The target is a bacterial DNA repair protein. Its binding site spans a set of strands and a neighbouring helical face, mixing hydrophobic side chains with many acidic ones.

The target sequence is: MNSLKYKGYIARIDFDPEDEIFVGRVVGIKDIIGFHGESAKELRQAFEEAVDHYLASCKELNIKPQKSFSGKFVIRLSPEIHEKVALAAAETHKSLNSWIEDVLRTHVKVT

The starting antibody Fv is: VH: EVQLVESGGDLVKPGGSLKLSCAASGFTFRKYYMSWVRQTPDKRLEWVATIRSRRGRTYYPDSVKGRFTISRDNAKNTLYLQMSSLKSEDSAMYYCARLRYYYSIYFDYWGQGTLVTVSA VL: DIVMTQSPSSLTVTAGEKVTMSCTSSQSLYYYFWGVNLLTWYQQKPGQPPKVLIYWASTRYSGVPDRFTGSGSGTDFTLTISSVQAEDLAVYYCQNTRSKITTFGGGTKLELK

Computed backbone of the complex, before any changes:
């Protein structure tokens, strides 16, 4: 996956064949923050400029910036799966979070 | 409050040169892309130039490319437009404008404008 | 360059009426990578610079009254004012922001009887 990172924001990149330029979009937030460049260096600079602009705009409007990924989310599990995961974590001397993260890490890396 | 104040508009002869300035305040100037947009006497709007926030990448339509140069001084919060080889069709009100969200190129704040008249 | 065409060139209406004006582009303004139509509407009152009303075809800029609605997609876009007020006397411009060379429509002048 082609991506850029800056100040806790992640962007996906692509090529626009119509304008013959590289384009990017910040992911993991509701707002749409786009940027473009004619080279890899220009694209990275445009990404950093777009993030800095977004943060400055949020400050100007007294709005809390959205964050791409906090590392926190809520899942709902059946009671049976919840119990099995808790027991598996205890068997390996890990917290619930640590055990779950290890499992998720294996799956995201494989793909 | 965001303010953009243009200056330097004047009456000039064809072939002449002129430098416009735009003083910016009320926002973090160095973090915004800036543009010049002009409005001709018939009230049509025409984009003239854009400059990126950090480094000197600039963009122009063919109508002014090679004759106009946009620049900025982030330490002085000032945007410039150097115009040369002026033609009668360059007569317009010249607006300094701030861009929001880089690729969209929409102008969320405009100055009051400075008038340029090119006439023999 | 993408040519932007606005119609009508002027409108005269009574306060409280619904007004609709059109903007068409020579090429689609939909940008699938960002999922938006890259069209912006501006209002220019007499003696003032333009002021942004709507971006991405349908998103109101902060502070813009609910009576202003942008709609459409692709090549056909509409600005609607649901109940015209005296302060809405202005020229309205659309702008293509899809291409590197941004272009404006010729404007629609709104006048009150």
């Amino acid at each position: 996956m082609n991506s850029l990172k800056y100040k806790g924001y992640i962007a996906r990149i692509d090529f626009d064949p119509e304008d013959e330029i590289f384009v990017g979009r910040v992911v993991g937030i509701k707002d749409i923050i786009g940027f473009h460049g004619e080279s890899a260096k220009e694209l990275r600079q445009a990404f950093e400029e777009a993030v800095d602009h977004y943060l400055a705009s949020c400050k100007e409007l007294n709005i809390k910036p959205q964050k791409s990924f906090s590392g926190k989310f809520v899942i709902r599990l059946s009671p049976e799966i919840h119990e099995k995961v808790a027991l598996a974590a205890a068997e390996t001397h890990k917290s619930l979070n640590s055990w779950i993260e290890d499992v998720l890490r294996t799956h995201v890396k494989v793909t | 409050e965001v303010q953009l104040v243009e200056s330097g508009g004047d009456l000039v002869k064809p072939g002449g040169s002129l430098k416009l300035s735009c003083a910016a305040s009320g926002f973090t100037f160095r973090k915004y892309y800036m543009s010049w947009v002009r409005q001709t006497p018939d009230k049509r709007l025409e984009w003239v130039a854009t400059i990126r926030s950090r480094r000197g990448r600039t963009y122009y339509p063919d109508s002014v490319k090679g004759r106009f140069t946009i620049s900025r001084d982030n330490a002085k919060n000032t945007l410039y437009l150097q115009m040369s080889s002026l033609k009668s069709e360059d007569s317009a009100m010249y607006y300094c404008a701030r861009l929001r969200y880089y690729y969209s190129i929409y102008f969320d704040y405009w100055g009051q404008g400075t008038l340029v008249t090119v006439s023999a | 360059d993408i040519v932007m065409t606005q119609s009508p060139s002027s409108l005269t209406v009574t306060a409280g009426e619904k007004v609709t004006m059109s903007c068409t582009s020579s090429q689609s303004l939909y940008y699938y990578f960002w999922g938006v139509n890259l069209l912006t509407w501006y209002q220019q009152k007499p003696g003032q610079p333009p002021k942004v009303l709507i971006y991405w075809a349908s998103t109101r800029y902060s502070g813009v009254p609910d009576r202003f609605t942008g709609s459409g997609s692709g090549t056909d876009f509409t600005l609607t004012i649901s109940s015209v007020q005296a302060e809405d006397l202005a020229v309205y411009y659309c702008q293509n922001t899809r291409s590197k060379i941004t272009t404006f429509g010729g404007g629609t002048k709104l006048e009150l009887k």

Nothing here is measured in a lab: structures and outcomes alike are computed. Numbering runs sequentially along each chain. Antibody residues are marked heavy or light, and all others belong to the target. Each candidate is compared with the template, the best design so far.

What happens with serine in place of heavy Arg54, a CDR-H2 residue that forms salt bridges with Glu48 and Asp52 and contacts Glu49? Computed binding hardly moves, and the template stays. Serine only grazes Gln45 and Glu49, but heavy Arg52 gains a salt bridge to Glu49, which may offset the loss.

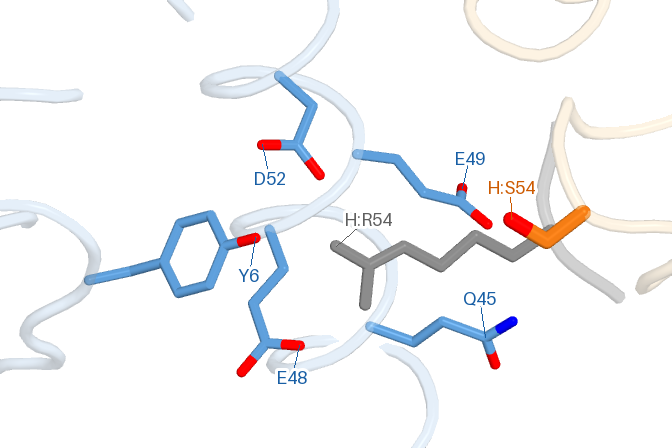
Serine (orange) in place of heavy Arg54 (gray), with target Gln45, Glu48, Glu49 and Asp52 in blue. Dashes in these pictures mark polar contacts in a single prediction; the discussion ignores those that don't recur across predictions.

In the same loop, heavy Arg57 forms a salt bridge with Glu42, so what does isoleucine do in its place? The substitution is predicted to be harmless, though it is not kept. Isoleucine rests against Glu42 and heavy Arg55 meets Gln45, suggesting that this charge pair is dispensable.

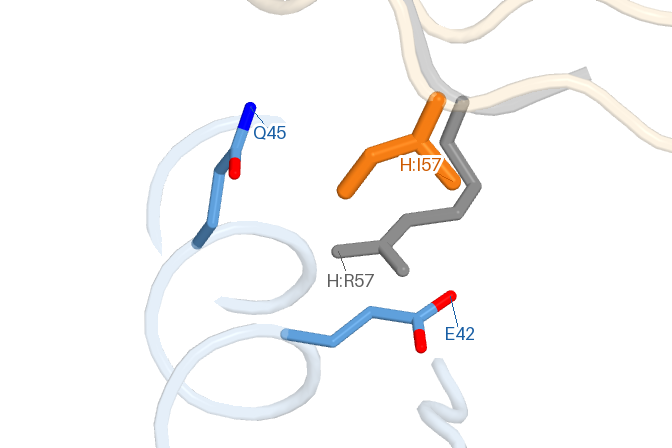
Isoleucine in place of heavy Arg57, with target Glu42 and Gln45.

How about serine in place of heavy Tyr103, in CDR-H3, which hydrogen-bonds to Asp19 and lies against Ile21 and His36? Predicted binding is stronger, and this becomes the template. Serine makes no lasting contact, while heavy Arg52 gains a salt bridge to Glu49 and light Phe33 shifts its contacts toward Asp16. The contacts do not clearly explain the gain.

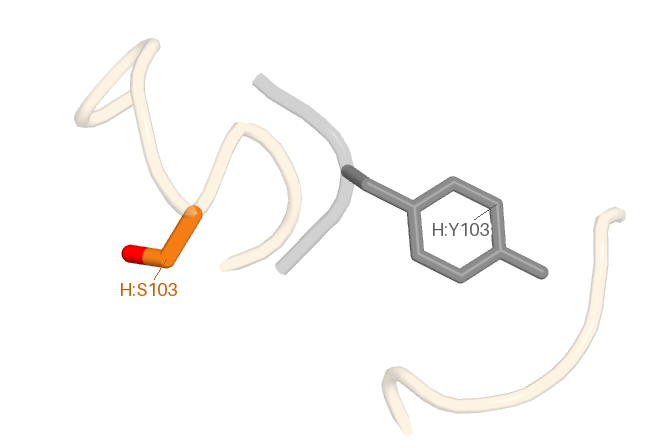
Serine in place of heavy Tyr103, with the earlier binder laid onto the new pose.

What follows from asparagine in place of heavy Arg52 and histidine in place of light Trp34? The arginine pairs with Glu42 and Glu49. The tryptophan, in CDR-L1, covers Val23, Arg25, Ile32 and Gly34 through His36, and hydrogen-bonds to Gly24 and Arg25. Computed binding goes down sharply, and both are discarded. The complex cannot be placed reliably, so its contacts are unknown. Histidine may be too small for this broad patch, but either substitution could be responsible.

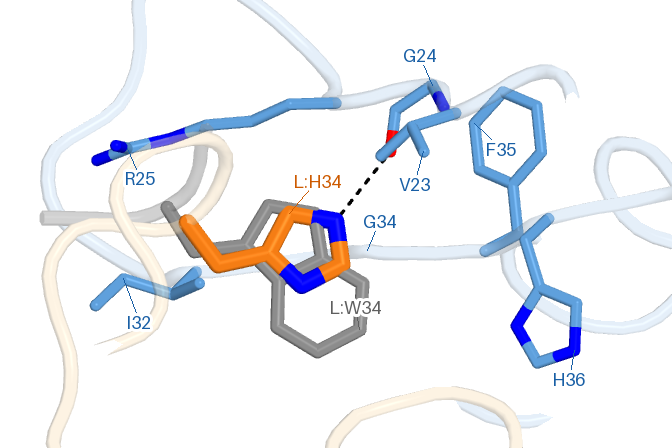
Histidine in place of light Trp34, with target Val23, Arg25, Ile32 and Phe35.

Does it matter if isoleucine stands in place of heavy Arg57, now paired with Glu38 and Glu42, and phenylalanine in place of heavy Tyr101, a CDR-H3 residue against His53? Predicted affinity is about the same, and neither is kept. Isoleucine again touches Glu42, while phenylalanine retains His53 and adds Ala50. The hydrogen bond to His53 comes from the antibody backbone, so the tyrosine hydroxyl seems unnecessary.

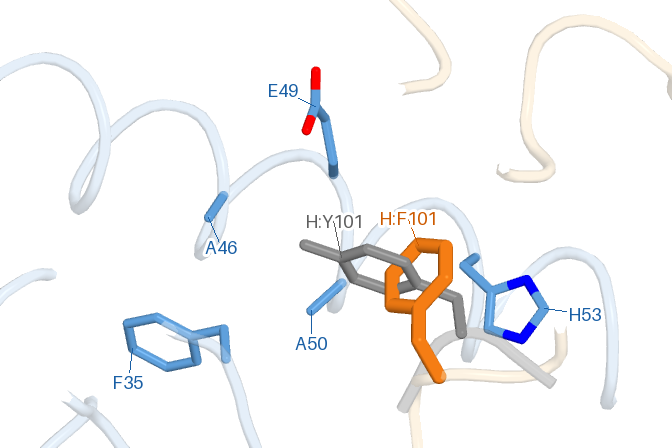
Phenylalanine in place of heavy Tyr101, with target Ala50 and His53.

What of serine in place of heavy Arg55, which leans on Gln45 from CDR-H2, with proline in place of heavy Tyr102, which meets Ile33 and His53 from CDR-H3? Computed binding goes up greatly, and both enter the template. Serine keeps Gln45 and hydrogen-bonds to Glu49 through side chain and backbone. Proline sits on Ile32, and heavy Arg52 trades its Glu49 salt bridge for hydrogen bonds to His36. A short hydroxyl suits a nearby carboxylate and proline may stiffen its loop, but their contributions cannot be separated.

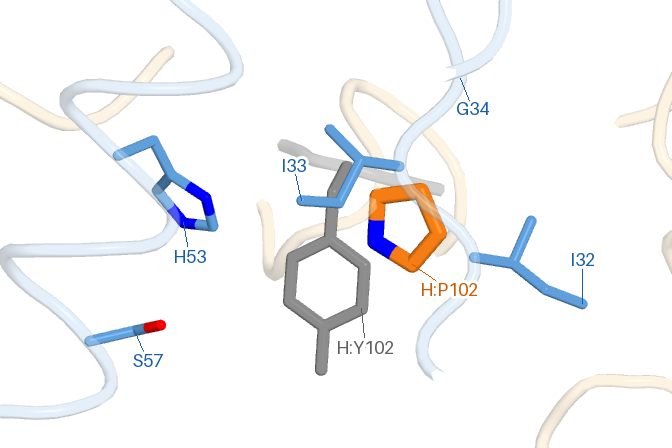
Proline in place of heavy Tyr102, with target Ile32, Ile33 and His53.

How does the new template take leucine in place of heavy Arg54 and histidine in place of heavy Tyr101? The arginine pairs with Glu48 and contacts Glu49, while the tyrosine touches His53 and Tyr54. The pair is computed to be neutral and is left behind. Both new residues keep their backbone hydrogen bonds, to Glu49 and His53 respectively, which may explain the tolerance.

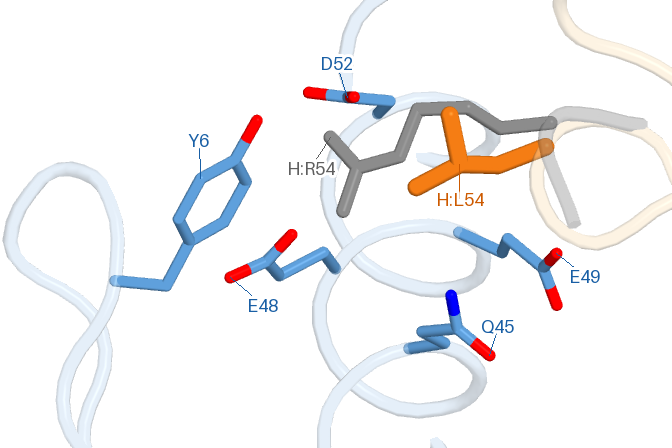
Leucine in place of heavy Arg54, with target Glu48, Glu49 and Asp52.

And valine in place of light Phe33, together with serine in place of light Trp34? In CDR-L1, the phenylalanine covers Asp14 through Asp16 and Val23, and the tryptophan spans the strands around Arg25 and Ile32. Predicted binding is far weaker, so the template stands. No trustworthy arrangement of the complex emerges, but two small side chains probably cannot cover the surface that the rings did.

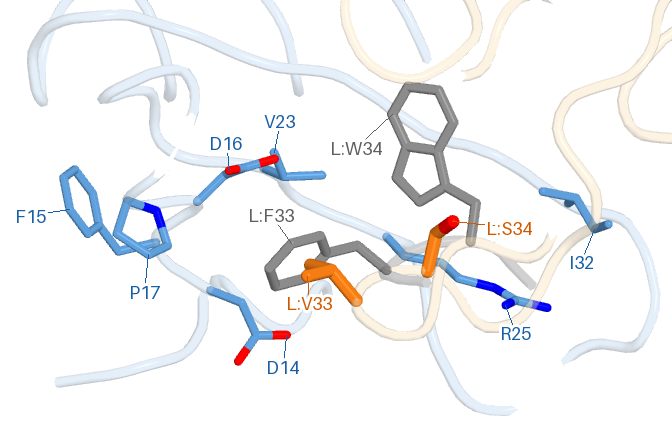
Valine and serine in place of light Phe33 and light Trp34, with target Asp14, Val23, Arg25 and Ile32.

What comes of serine in place of both heavy Arg30, a CDR-H1 residue without a stable contact, and heavy Arg54, still against Glu48 and Glu49? The pair is expected to enhance affinity and is carried forward. Heavy Ser30 stays off the target, and heavy Ser54 keeps the backbone bond to Glu49. Heavy Lys31 loses its closeness to the like-charged Lys7 and bonds to His53, while heavy Arg100 bonds to Ser57. Reduced repulsion is a plausible reason. Heavy Ser54 alone was neutral, but on another template, so the credit remains unassigned.

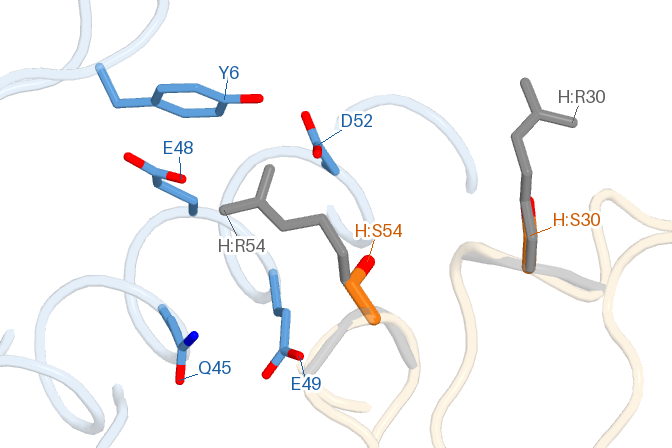
Serines in place of heavy Arg30 and heavy Arg54, with target Glu48, Glu49 and Asp52.

What is the effect of threonine in place of heavy Ser54, beside Glu49, and phenylalanine in place of heavy Tyr101, beside His53? Computed binding holds level, and the template is unchanged. Both backbone hydrogen bonds persist and phenylalanine again reaches Ala50, consistent with two positions that depend little on their side chains.

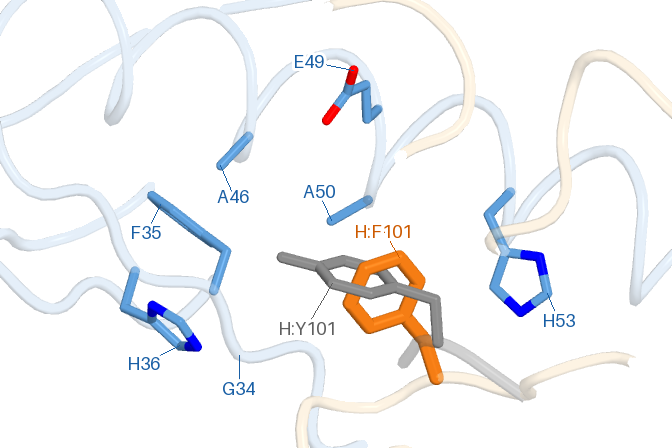
Phenylalanine in place of heavy Tyr101, with target Phe35, Ala50 and His53.

How does a candidate fare with lysine in place of heavy Ser55 and tryptophan in place of light Tyr31? The serine bonds to Glu49 and touches Gln45, and the CDR-L1 tyrosine bonds to Asp16 and touches Val23. The pair is predicted to be harmful and is dropped. Tryptophan preserves those contacts and adds Ile21, whereas lysine keeps only Gln45. Losing the serine's bonds to Glu49 may be the cost, although the neighbouring light-chain rings also change contacts.

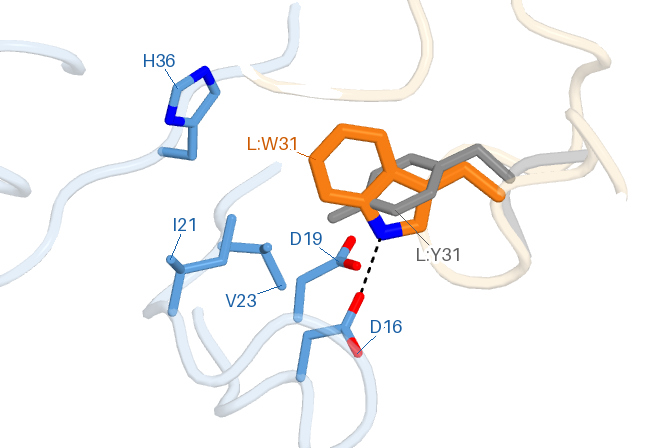
Tryptophan in place of light Tyr31, with target Asp16, Ile21 and Val23.

What about phenylalanine in place of heavy Ser103, which only brushes Ile32, and glutamine in place of light Leu38, a CDR-L1 residue with no regular contact? Predicted binding is stronger, and both join the template. Phenylalanine settles on Ile32 and Gly34, while glutamine stays off the target. Nearby, some packing is gained and some hydrogen bonds are lost. The ring occupies a different patch from the original tyrosine, which may be why an aromatic now suits this position, though an indirect effect of glutamine is also possible.

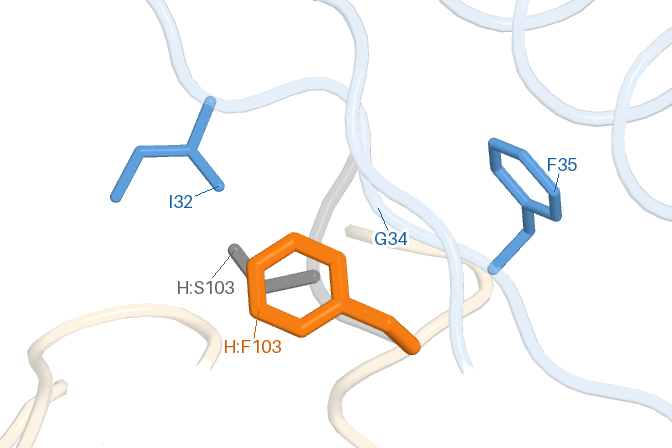
Phenylalanine in place of heavy Ser103, with target Ile32, Gly34 and Phe35.

Where do isoleucine in place of heavy Tyr33 and tyrosine in place of light Phe33 lead? The CDR-H1 tyrosine hydrogen-bonds to Glu49, and the phenylalanine lies across Arg12 through Asp14 and Val23 through Arg25. Computed binding goes down steeply, and neither is retained. Isoleucine touches Glu49 without bonding, the new tyrosine shifts toward Asp16 and bonds to the Phe15 backbone, and heavy Arg52 loses its bonds to His36. Either the missing hydroxyl or the added one could be unsettling the interface.

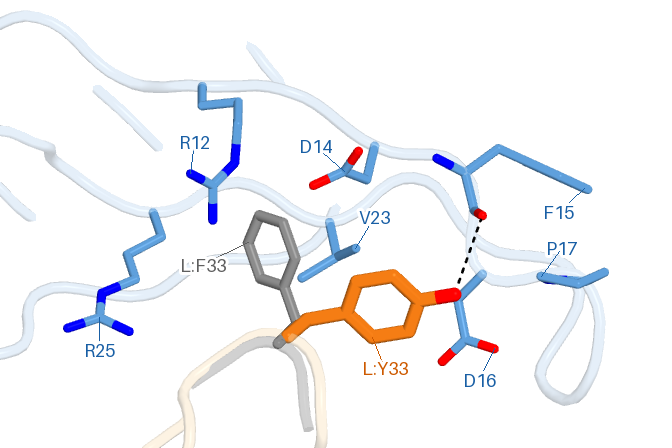
Tyrosine in place of light Phe33, with target Asp14, Phe15, Asp16 and Val23.

What happens in CDR-H2 with lysine in place of heavy Arg52, which bonds to the backbone and side chain of His36, and arginine in place of heavy Tyr59, which skims His36, Glu38 and Glu42? This is computed to be highly unfavorable, and the template stays. Lysine pairs with Glu42 instead, and the new arginine scarcely reaches Glu38. Charge alone may not replace the branched hydrogen-bonding group of heavy Arg52, though the second substitution could share the blame.

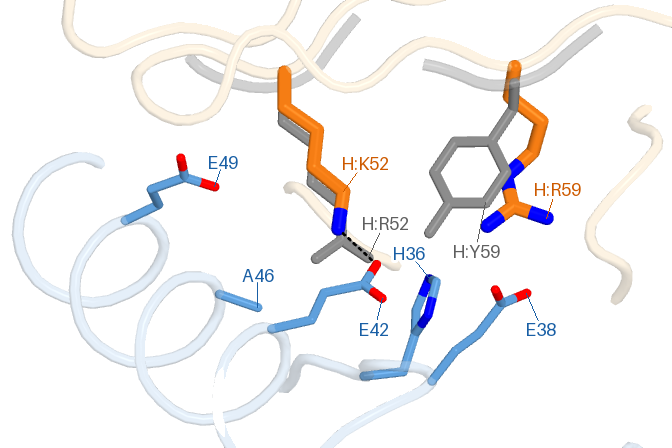
Lysine and arginine in place of heavy Arg52 and heavy Tyr59, with target His36, Glu38 and Glu42.

What if isoleucine in place of heavy Tyr33, the partner of Glu49, comes with leucine in place of light Lys100, which touches Ile21 and pairs with Glu38 from CDR-L3? The candidate is expected to reduce affinity greatly and is set aside. Leucine rests on His36 with no salt bridge, and neither heavy Ile33 nor heavy Ser55 bonds to Glu49. Both candidates containing this isoleucine fare badly, casting suspicion on it without isolating it.

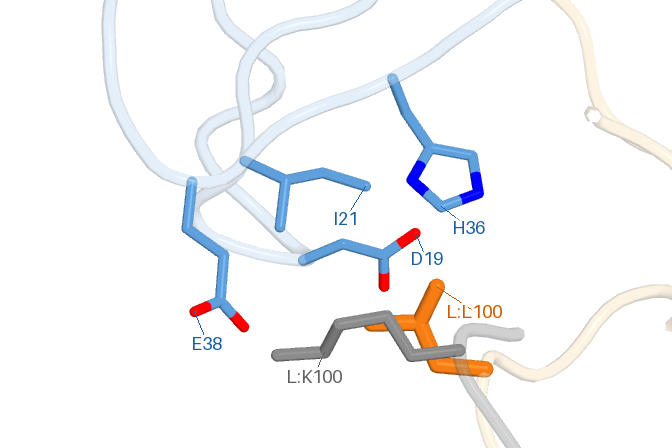
Leucine in place of light Lys100, with target Ile21, His36 and Glu38.

How about methionine in place of heavy Phe27, marginally touching Glu60 from CDR-H1, and arginine in place of light Phe33, spread over the strands around Ile13 and Gly24? Predicted binding is weaker, so both are passed over. Methionine remains marginal. Arginine forms salt bridges with Asp14 and Asp16 and bonds to the Phe15 backbone, but these apparently do not repay the lost ring packing.

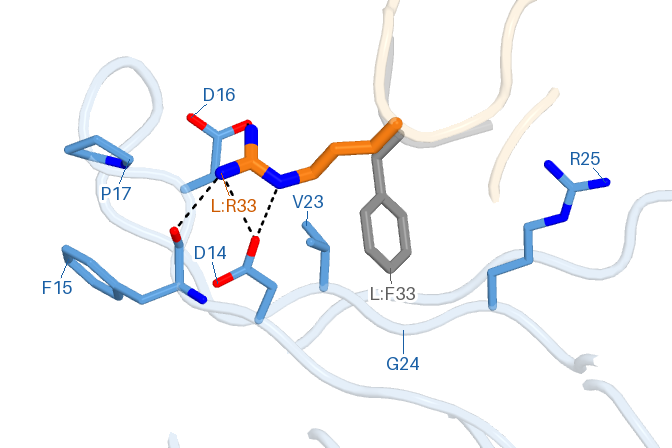
Arginine in place of light Phe33, with target Asp14, Phe15, Asp16 and Val23.

What does histidine do in place of light Tyr31, which bonds to Asp16 and lies against it and Val23? Computed binding barely changes, and the template is retained. Histidine keeps the hydrogen bond without the packing, while light Tyr32 gains bonds to Asp14 and the Phe15 backbone, perhaps in compensation.

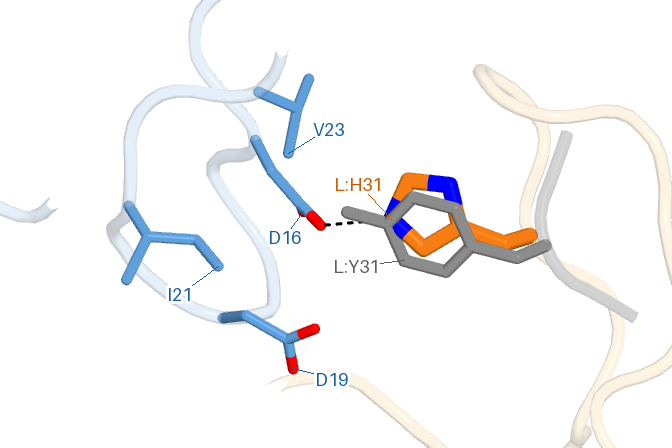
Histidine in place of light Tyr31, with target Asp16 and Val23.

The best design overall carries heavy Ser30, heavy Ser54, heavy Ser55, heavy Pro102, heavy Phe103 and light Gln38. Its predicted binding is far stronger than that of the start, and its interface is modelled with confidence.

Its sequence is: VH: EVQLVESGGDLVKPGGSLKLSCAASGFTFSKYYMSWVRQTPDKRLEWVATIRSSSGRTYYPDSVKGRFTISRDNAKNTLYLQMSSLKSEDSAMYYCARLRYPFSIYFDYWGQGTLVTVSA VL: DIVMTQSPSSLTVTAGEKVTMSCTSSQSLYYYFWGVNQLTWYQQKPGQPPKVLIYWASTRYSGVPDRFTGSGSGTDFTLTISSVQAEDLAVYYCQNTRSKITTFGGGTKLELK

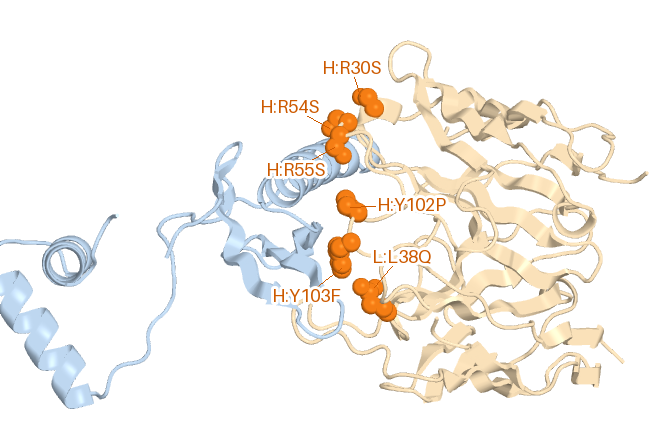
The final complex, with the target pale blue, the binder pale orange and side chains that differ from the start as orange spheres.

On this target's strands, the predictions favor broad rings: light Phe33 and light Trp34 around Val23 and Arg25, and heavy Phe103 on Ile32 and Gly34. On the helical face, they favor hydroxyls at heavy Tyr33 and heavy Ser55 for Glu49, with compact heavy Pro102 against Ala50 and His53. They also favor keeping heavy Arg52 on His36 and light Lys100 paired with Glu38. Most of these preferences come from paired substitutions, so individual roles remain inferences.

Heavy positions 54, 57 and 101 appear tolerant, and light position 31 accepts histidine, which still bonds to Asp16. The predictions argue against shrinking light Phe33 and light Trp34 or making them more polar, giving up hydrogen bonds to Glu49 or His36, and adding positive charge merely because the site is acidic.